Mutational analysis of a minibinder against indolepyruvate ferredoxin oxidoreductase

The target is indolepyruvate ferredoxin oxidoreductase from Eubacteriales, possibly a single domain of it.

Target sequence: MKFDILIAGVGGQGTVLASRLLAASAIEAGYFVRTSETIGMAQRGGCVVSHVRIGDEILSPVIPYGAADLLIGFEPAEAARNIARLSPEGKCVVNTRIIKPVTASLNTLSYEVEPILEYINKNSSNKIMVDGYALAEKSGSVKALNTVLLGVTAAAGFLPFSKEDILNAISENVSSKYIELNKKAFNIGVEFV

Starting binder sequence: MKRYVIRILDDDPEYIAKIRERLREILGDYVDEIVDLKPGYEIIIDVDEEDGTITVTYRPLNQ

Structure prediction before any mutation:
């Protein structure tokens, strides 16, 4: 079995923890896994793209162009920028709400999300679009966007391993102080589907 | 393109703190998103100044 996951977002959204949880879930399910992060050199808030490659044997840490099975878009513009990396049969889960970067002065330099979502919709056949921050707020913290989106993805049946595999990965890889928050966020994402 | 290879050989807290600060010199604030620095892996960092990107790969030391 081979399964390639792209996670596209910006710094501070928790994309790295999401890739770690997916990798841990795949290892527990008996697969080899390789992860890599590609980061823009721009200051805080720059692009972060995670490559999670799952399979019986992995030779390359980076997913070949057009070969991804799944895209999880933490940030709408980054999802759009990376959607051409999906295979023709690829699936995606896209967070639809923009939160402006923590860096100063960006409230006057924003993009309109609706054309970006329309572009994603036209260029993907299997997708879920969700206001992931609204669900994260419901769980108790906007910082839990990452596990909310994993919950949506798992409940959609887009992963080669179970919801229980991810819940176990949370228990084993998140600090004890935050395990219950992340499990709650994950389950709220599951319930959205 | 520049390549850095950082191997984590010990779990002593002072050693880990030094590794994290060395990584910060290369990765900036991204280092704060790394959730686990422990023995058993090497971190390979490729800096492409022409492309304006950094690629961080996590590789088990025994593979």
């Amino acid at each position: 079995m081979k399964f390639d996951i792209l996670i596209a977002g910006v710094g501070g959204q928790g994309t790295v923890l999401a890739s770690r949880l997916l990798a841990a879930s795949a290892i527990e399910a008996g697969y080899f896994v390789r992860t890599s992060e590609t980061i823009g050199m721009a200051q805080r808030g720059g692009c972060v793209v995670s490559h999670v490659r799952i399979g019986d044997e992995i030779l390359s840490p980076v997913i070949p162009y057009g070969a991804a099975d799944l895209l999880i878009g933490f940030e709408p513009a980054e999802a759009a920028r990376n959607i051409a990396r999906l295979s023709p049969e690829g699936k995606c889960v896209v967070n639809t709400r923009i939160i402006k970067p923590v860096t100063a002065s960006l409230n006057t330099l924003s993009y309109e999300v609706e054309p970006i979502l329309e572009y994603i919709n036209k260029n993907s056949s299997n997708k879920i679009m969700v206001d992931g921050y609204a669900l994260a707020e419901k769980s108790g913290s906007v910082k839990a966007l990452n596990t909310v989106l994993l919950g949506v993805t798992a409940a959609a049946g887009f992963l080669p391993f179970s919801k229980e595999d991810i819940l176990n990965a949370i228990s084993e890889n998140v600090s004890s102080k935050y395990i219950e928050l992340n499990k709650k966020a994950f389950n709220i994402g599951v319930e959205f589907v | 393109m520049k390549r850095y290879v950082i191997r984590i050989l010990d779990d002593d807290p002072e050693y880990i703190a030094k590794i994290r600060e060395r990584l910060r010199e290369i990765l900036g604030d991204y280092v704060d998103e790394i959730v686990d620095l422990k023995p058993g892996y090497e971190i390979i960092i490729d800096v492409d100044e022409e492309d304006g990107t950094i690629t961080v790969t996590y590789r088990p030391l025994n593979q």

All structures and binding outcomes described here are computed predictions, and none has been measured.

1. The first variant carries T55N, in the binder's third strand, and predicted binding is unchanged. Threonine only grazes target E37 and T38, whereas asparagine hydrogen-bonds to the backbone of the former and to the latter. These bonds may merely replace ones otherwise made with water. The starting design remains the incumbent, the best design so far.

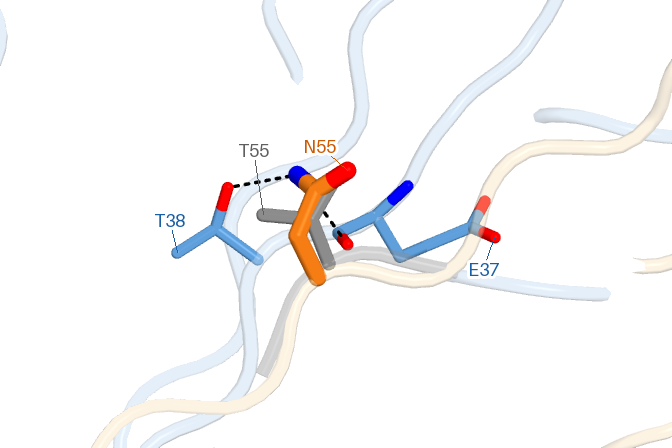
T55N beside target E37 and T38, with the old side chain in gray, the new one in orange and target residues in blue. The close-ups each come from a single predicted structure, whose polar contacts are dashed; the description keeps to bonds found in a majority of the models.

2. The neighbouring mutation V56I is predicted to be harmless, without being helpful. Either residue pairs its backbone with that of target E37, so the strand appears to accept a slightly larger β-branched side chain. Binder I54 gains packing against target I39 and binder T55 a hydrogen bond to target T38, but valine is retained.

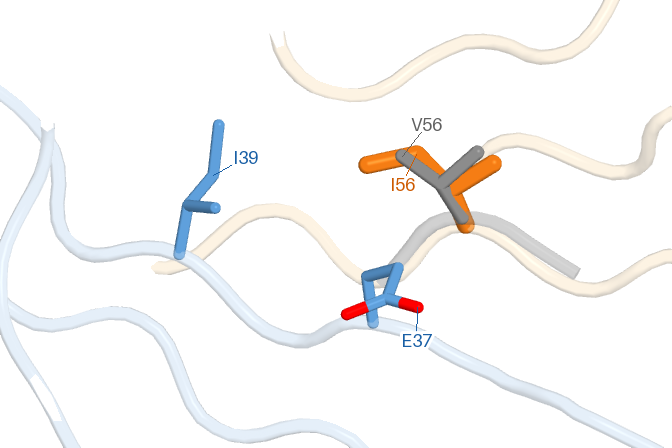
V56I with target E37 and I39.

3. With Y30T, in the second helix, the modelled interface improves. Tyrosine lies against target I39 and V48, while threonine reaches only I39. Elsewhere, binder I34 meets target T38 and binder D36 forms a salt bridge with target R20, although binder K38 also nears that arginine and binder E33 loses its bond to the backbone of target G12. The benefit may come from this resettling more than from threonine itself. The variant becomes the incumbent.

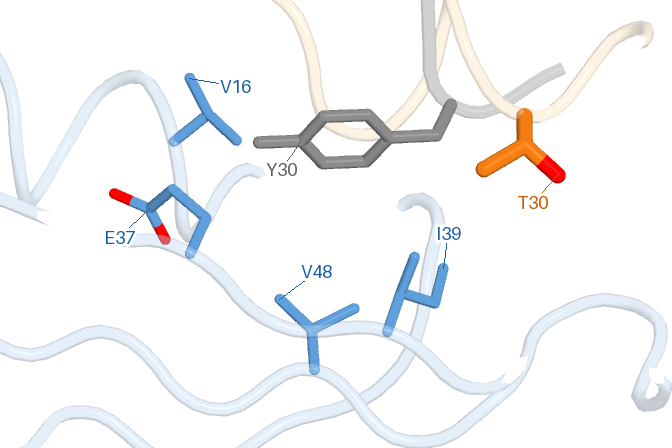
Y30T with target V16, E37, I39 and V48.

4. V56Y is predicted to destabilize the complex severely. Valine supplies a backbone hydrogen bond to target E37, but with tyrosine the binder cannot be placed reliably, leaving no new contacts to interpret. The ring may be too bulky for this part of the strand, and it is discarded.

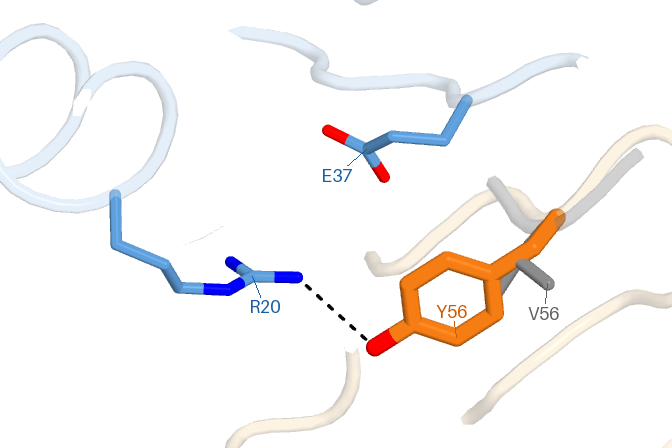
V56Y with target R20 and E37.

5. The pair K38R, in a loop, and G52K, in the third strand, ranks better. Like lysine, arginine at 38 rests against target R20 despite their shared charge, but it hydrogen-bonds to target T35 instead of N173. Position 52 keeps its backbone bond to target M41. Binder E33, D36 and Y58 gain packing with target R44, V16 and T35, respectively, while binder I34 loses contact with target E37 and T38. Neither mutation can be credited alone, and both are carried forward.

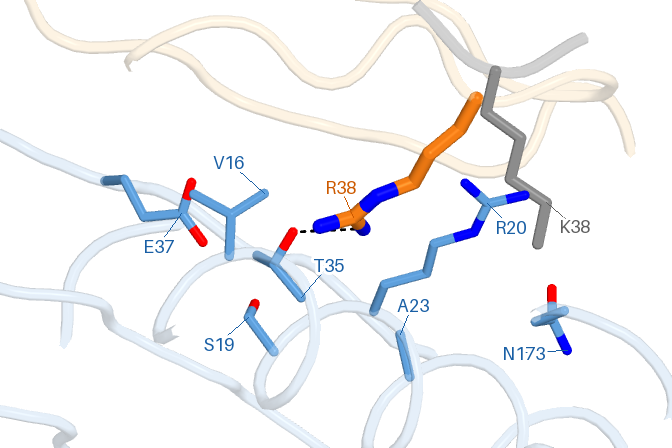
K38R with target V16, S19, R20, A23, T35, E37 and N173.

6. Combining K52I and I54V greatly reduces predicted binding. In the incumbent, the backbones of these residues pair with target M41 and I39, and binder I54 also leans on M41. The variant binds in a different pose, pairing them with target I39 and E37, a slip of two residues. The hydrophobic contact of I54 may help set the strand's register, though the two mutations are not separated. Neither is kept.

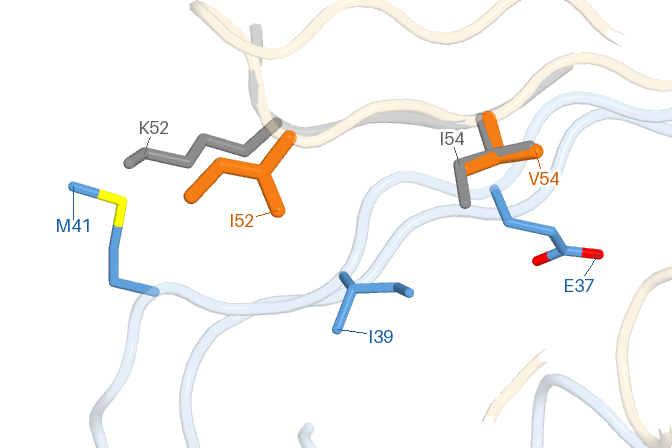
K52I and I54V with target E37, I39 and M41, the old binder superimposed on the new pose.

7. The loop mutations D36E and R38L together rank far worse. In the incumbent, D36 touches target V16 and forms a salt bridge with target R20, while binder R38 hydrogen-bonds to target T35. The variant has no dependable binding geometry. A longer acid could misalign the salt bridge, and leucine has no side-chain donor, but both explanations are conjectural. The incumbent stands.

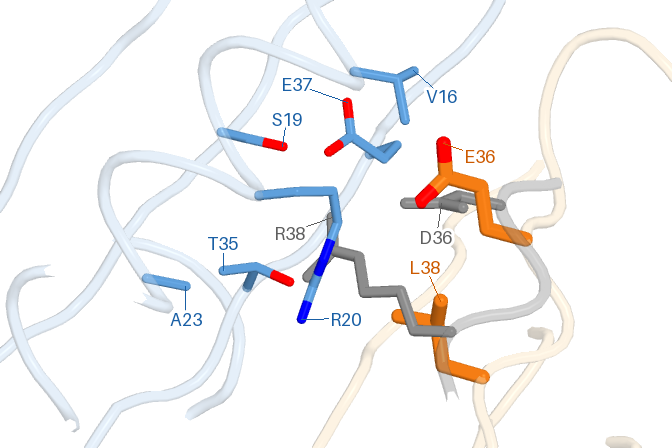
D36E and R38L with target V16, S19, R20, A23, T35 and E37.

8. When V56N and P60V enter the third strand, the modelled interface deteriorates sharply. The binder adopts another pose, with the backbone at 56 bonded to target T35 in place of E37. Proline at 60 sits against target I27 and V33, whereas valine finds no lasting partner. Asparagine's weaker preference for strands and the lost proline packing could each contribute. Both mutations are dropped.

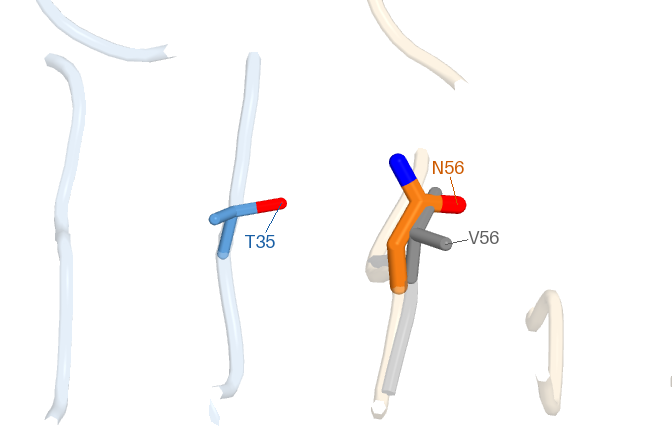
V56N with target T35, the old binder superimposed on the new pose.

9. Predicted binding is also much reduced by E33V with I54T, and no reliable pose emerges. Helical E33 ordinarily lies along target R44 in a salt bridge, which valine cannot form. Binder I54 pairs with the backbone of target I39 and contacts target M41, for which the smaller, polar threonine is probably a poorer partner. Either loss might be responsible, and the incumbent is retained.

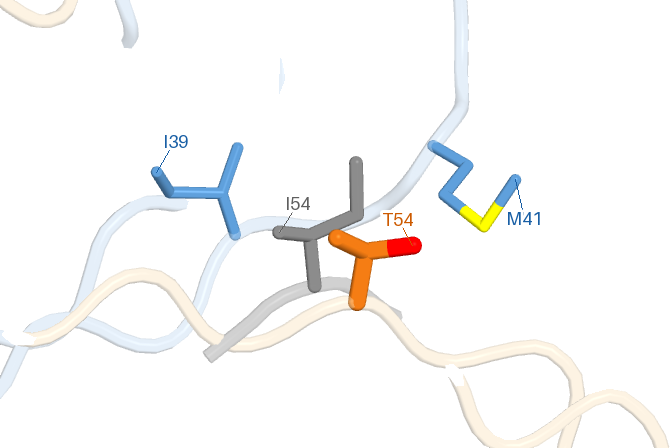
I54T with target I39 and M41, the variant superimposed on the earlier design's pose.

10. L9P ranks about level with the incumbent. Neither residue at this loop position makes persistent contact with the target, which probably explains the tolerance. A hydrogen bond from the backbone of binder Q63 to target R34 disappears without evident cost. Leucine stays.

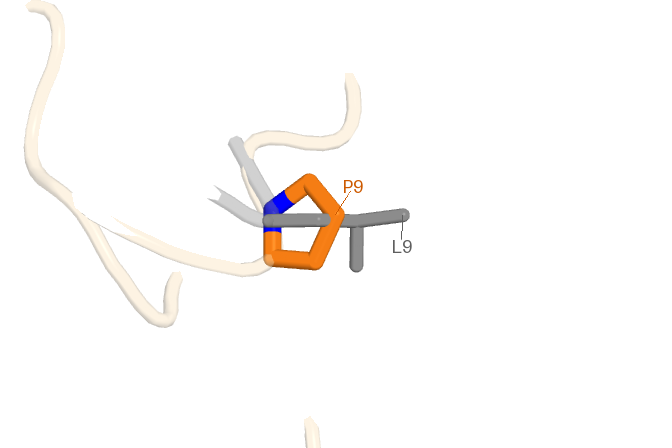
L9P, with no target residue near enough to be drawn.

11. V56Y, now tested in the background of T30, R38 and K52, is again predicted to be very harmful. This time tyrosine preserves the backbone bond to target E37, and both it and binder T30 touch target I39. However, binder D36 loses its packing with target V16, and binder R38 and Y58 lose a hydrogen bond and packing, respectively, with target T35. Accommodating the ring seems to disturb other contacts, and the variant is set aside.

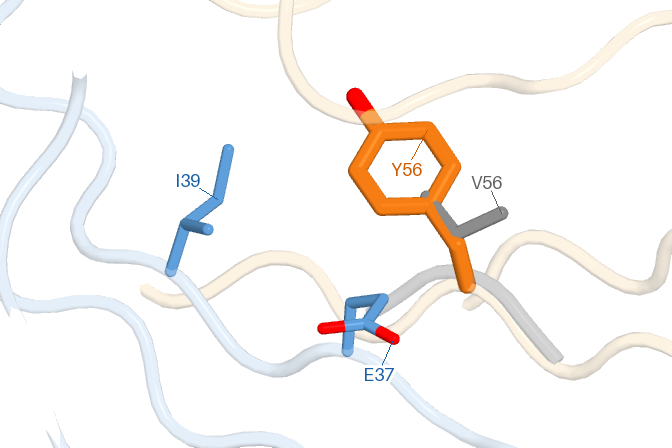
V56Y with target E37 and I39.

12. T30F is predicted to stabilize the complex. In the incumbent, threonine no longer has a consistent target contact, whereas phenylalanine nestles among target I39, M41, Q43 and R44. Binder D29 gains packing and a salt bridge with target R44, and binder E33 meets target I39. Since the original tyrosine ranked below threonine, the site may favor a ring without a hydroxyl, although the intervening mutations cloud that comparison. F30 joins the incumbent.

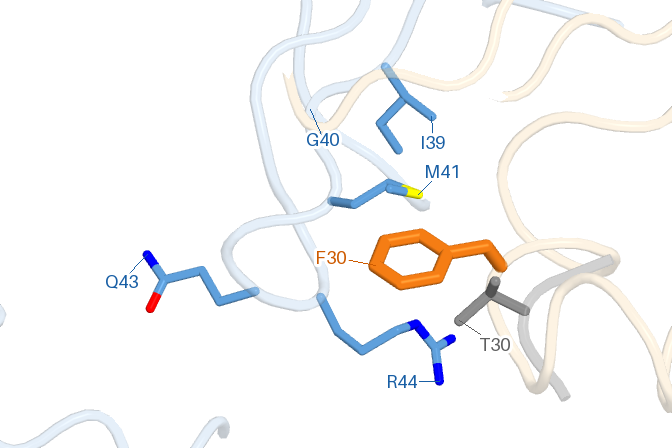
T30F with target I39, G40, M41, Q43 and R44.

13. A variant bearing F30E and, in the second strand, V47R ranks far worse. Glutamate holds none of the ring's contacts, and arginine only brushes target M41, against which valine had packed. The salt bridge from binder D29 to target R44 is lost as well. Charged side chains seem ill suited to the nonpolar surface of target I39 and M41, though the cost cannot be apportioned. Neither is adopted.

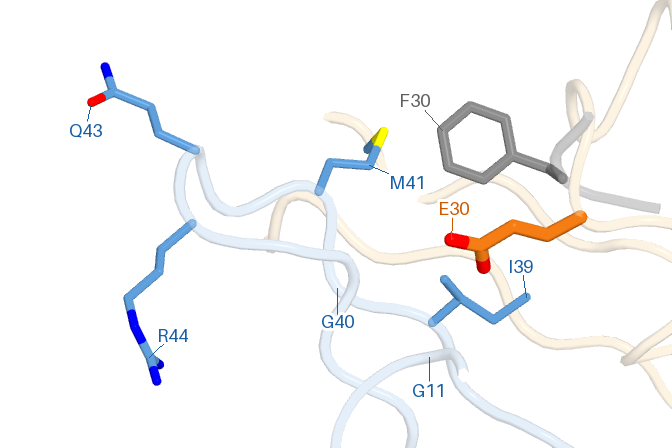
F30E with target G11, I39, G40, M41, Q43 and R44.

14. The modelled interface deteriorates greatly with T55Y and Y58V. Position 55 exchanges a hydrogen bond to target T38 for packing against target T38 and V62, while position 58 loses both its backbone bond and its packing with target T35. The binder shifts, and its F30 leaves target M41 and Q43 and reaches V48. The new packing apparently cannot offset the loosened strand, so the incumbent remains.

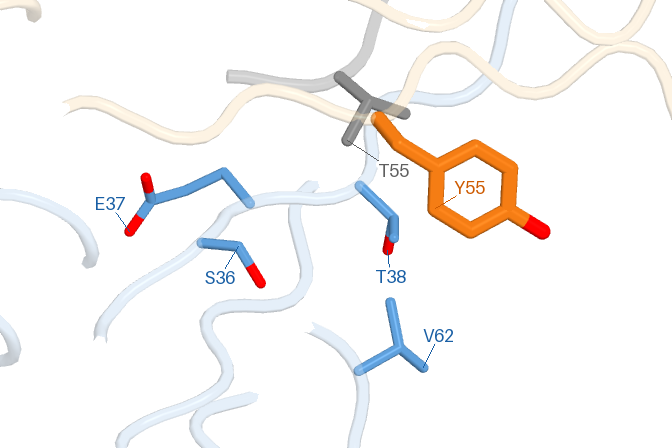
T55Y with target S36, E37, T38 and V62.

15. D29E together with R38Y reduces predicted binding. Glutamate preserves the packing and salt bridge with target R44. Tyrosine still lies against target R20, but trades arginine's hydrogen bonds to target S19 and T35 for bonds to target N173 and the E172 backbone. Binder Y58 also loses its packing with target T35. The contacts suggest position 38 as the cause without isolating it, and the pair is rejected.

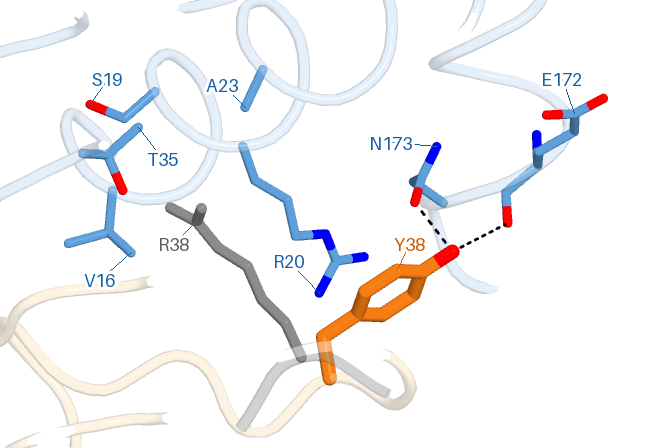
R38Y with target V16, S19, R20, A23, T35, E172 and N173.

16. R38K with T53K is predicted to destabilize the complex strongly. Lysine at 38 hydrogen-bonds to target N173 and gives up target S19, R20 and T35, while position 53 stays against target T38. Binder F30 also loses target M41 and Q43. Lysine may be unable to reproduce arginine's branched hydrogen bonding, but the added charge at 53 could matter too. The incumbent is kept.

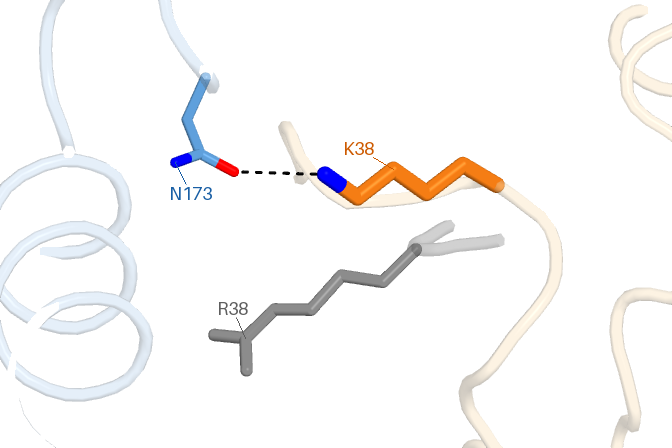
R38K with target N173, the old binder superimposed on the new pose.

17. Near the C-terminus, R59H and Q63H are jointly predicted to be very harmful. Histidine at 59 still touches target R34 and removes a close pairing of like charges. At 63, glutamine's hydrogen bonds to target R34 and the backbone of target Y31 and V33, along with its packing against target F32, give way to contact with target I58. Binder D29 and F30 lose packing too. The lost terminal network plausibly outweighs any electrostatic relief, and neither mutation is kept.

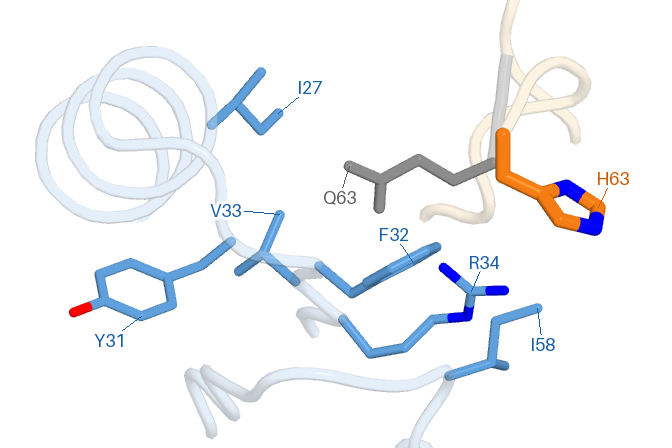
Q63H with target I27, Y31, F32, V33, R34 and I58.

The best design overall is variant 12. It carries Y30F, K38R and G52K relative to the start, ranks far better, and has a confidently predicted interface.

Final binder sequence: MKRYVIRILDDDPEYIAKIRERLREILGDFVDEIVDLRPGYEIIIDVDEEDKTITVTYRPLNQ

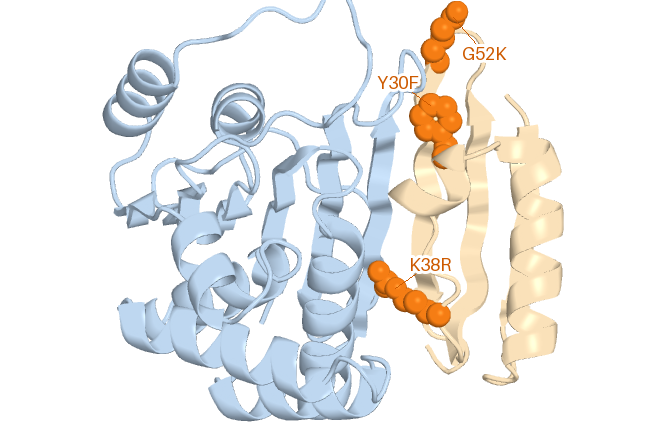
The final complex, with the target in pale blue, the binder in pale orange and side chains that differ from the start as orange spheres.

The predictions favor a binder strand held in register, with the backbone at 52, 54, 56 and 58 paired to target M41, I39, E37 and T35. Along it, they favor hydrophobic I54, a compact β-branched valine or isoleucine at 56, and retention of Y58, P60 and Q63. Binder F30 and V47 add nonpolar cover for target M41, with the ring also reaching target I39. Acidic residues at 29 and 33 complement target R44, another at 36 complements target R20, and arginine at 38 links target S19 and T35.

The predictions disfavor tyrosine at binder position 56 most directly. With less certainty, because the evidence comes from paired mutations, they argue against charges at 30 and 47, smaller residues at 54, replacement of R38, and changes that shift the strand's register or detach its C-terminal end.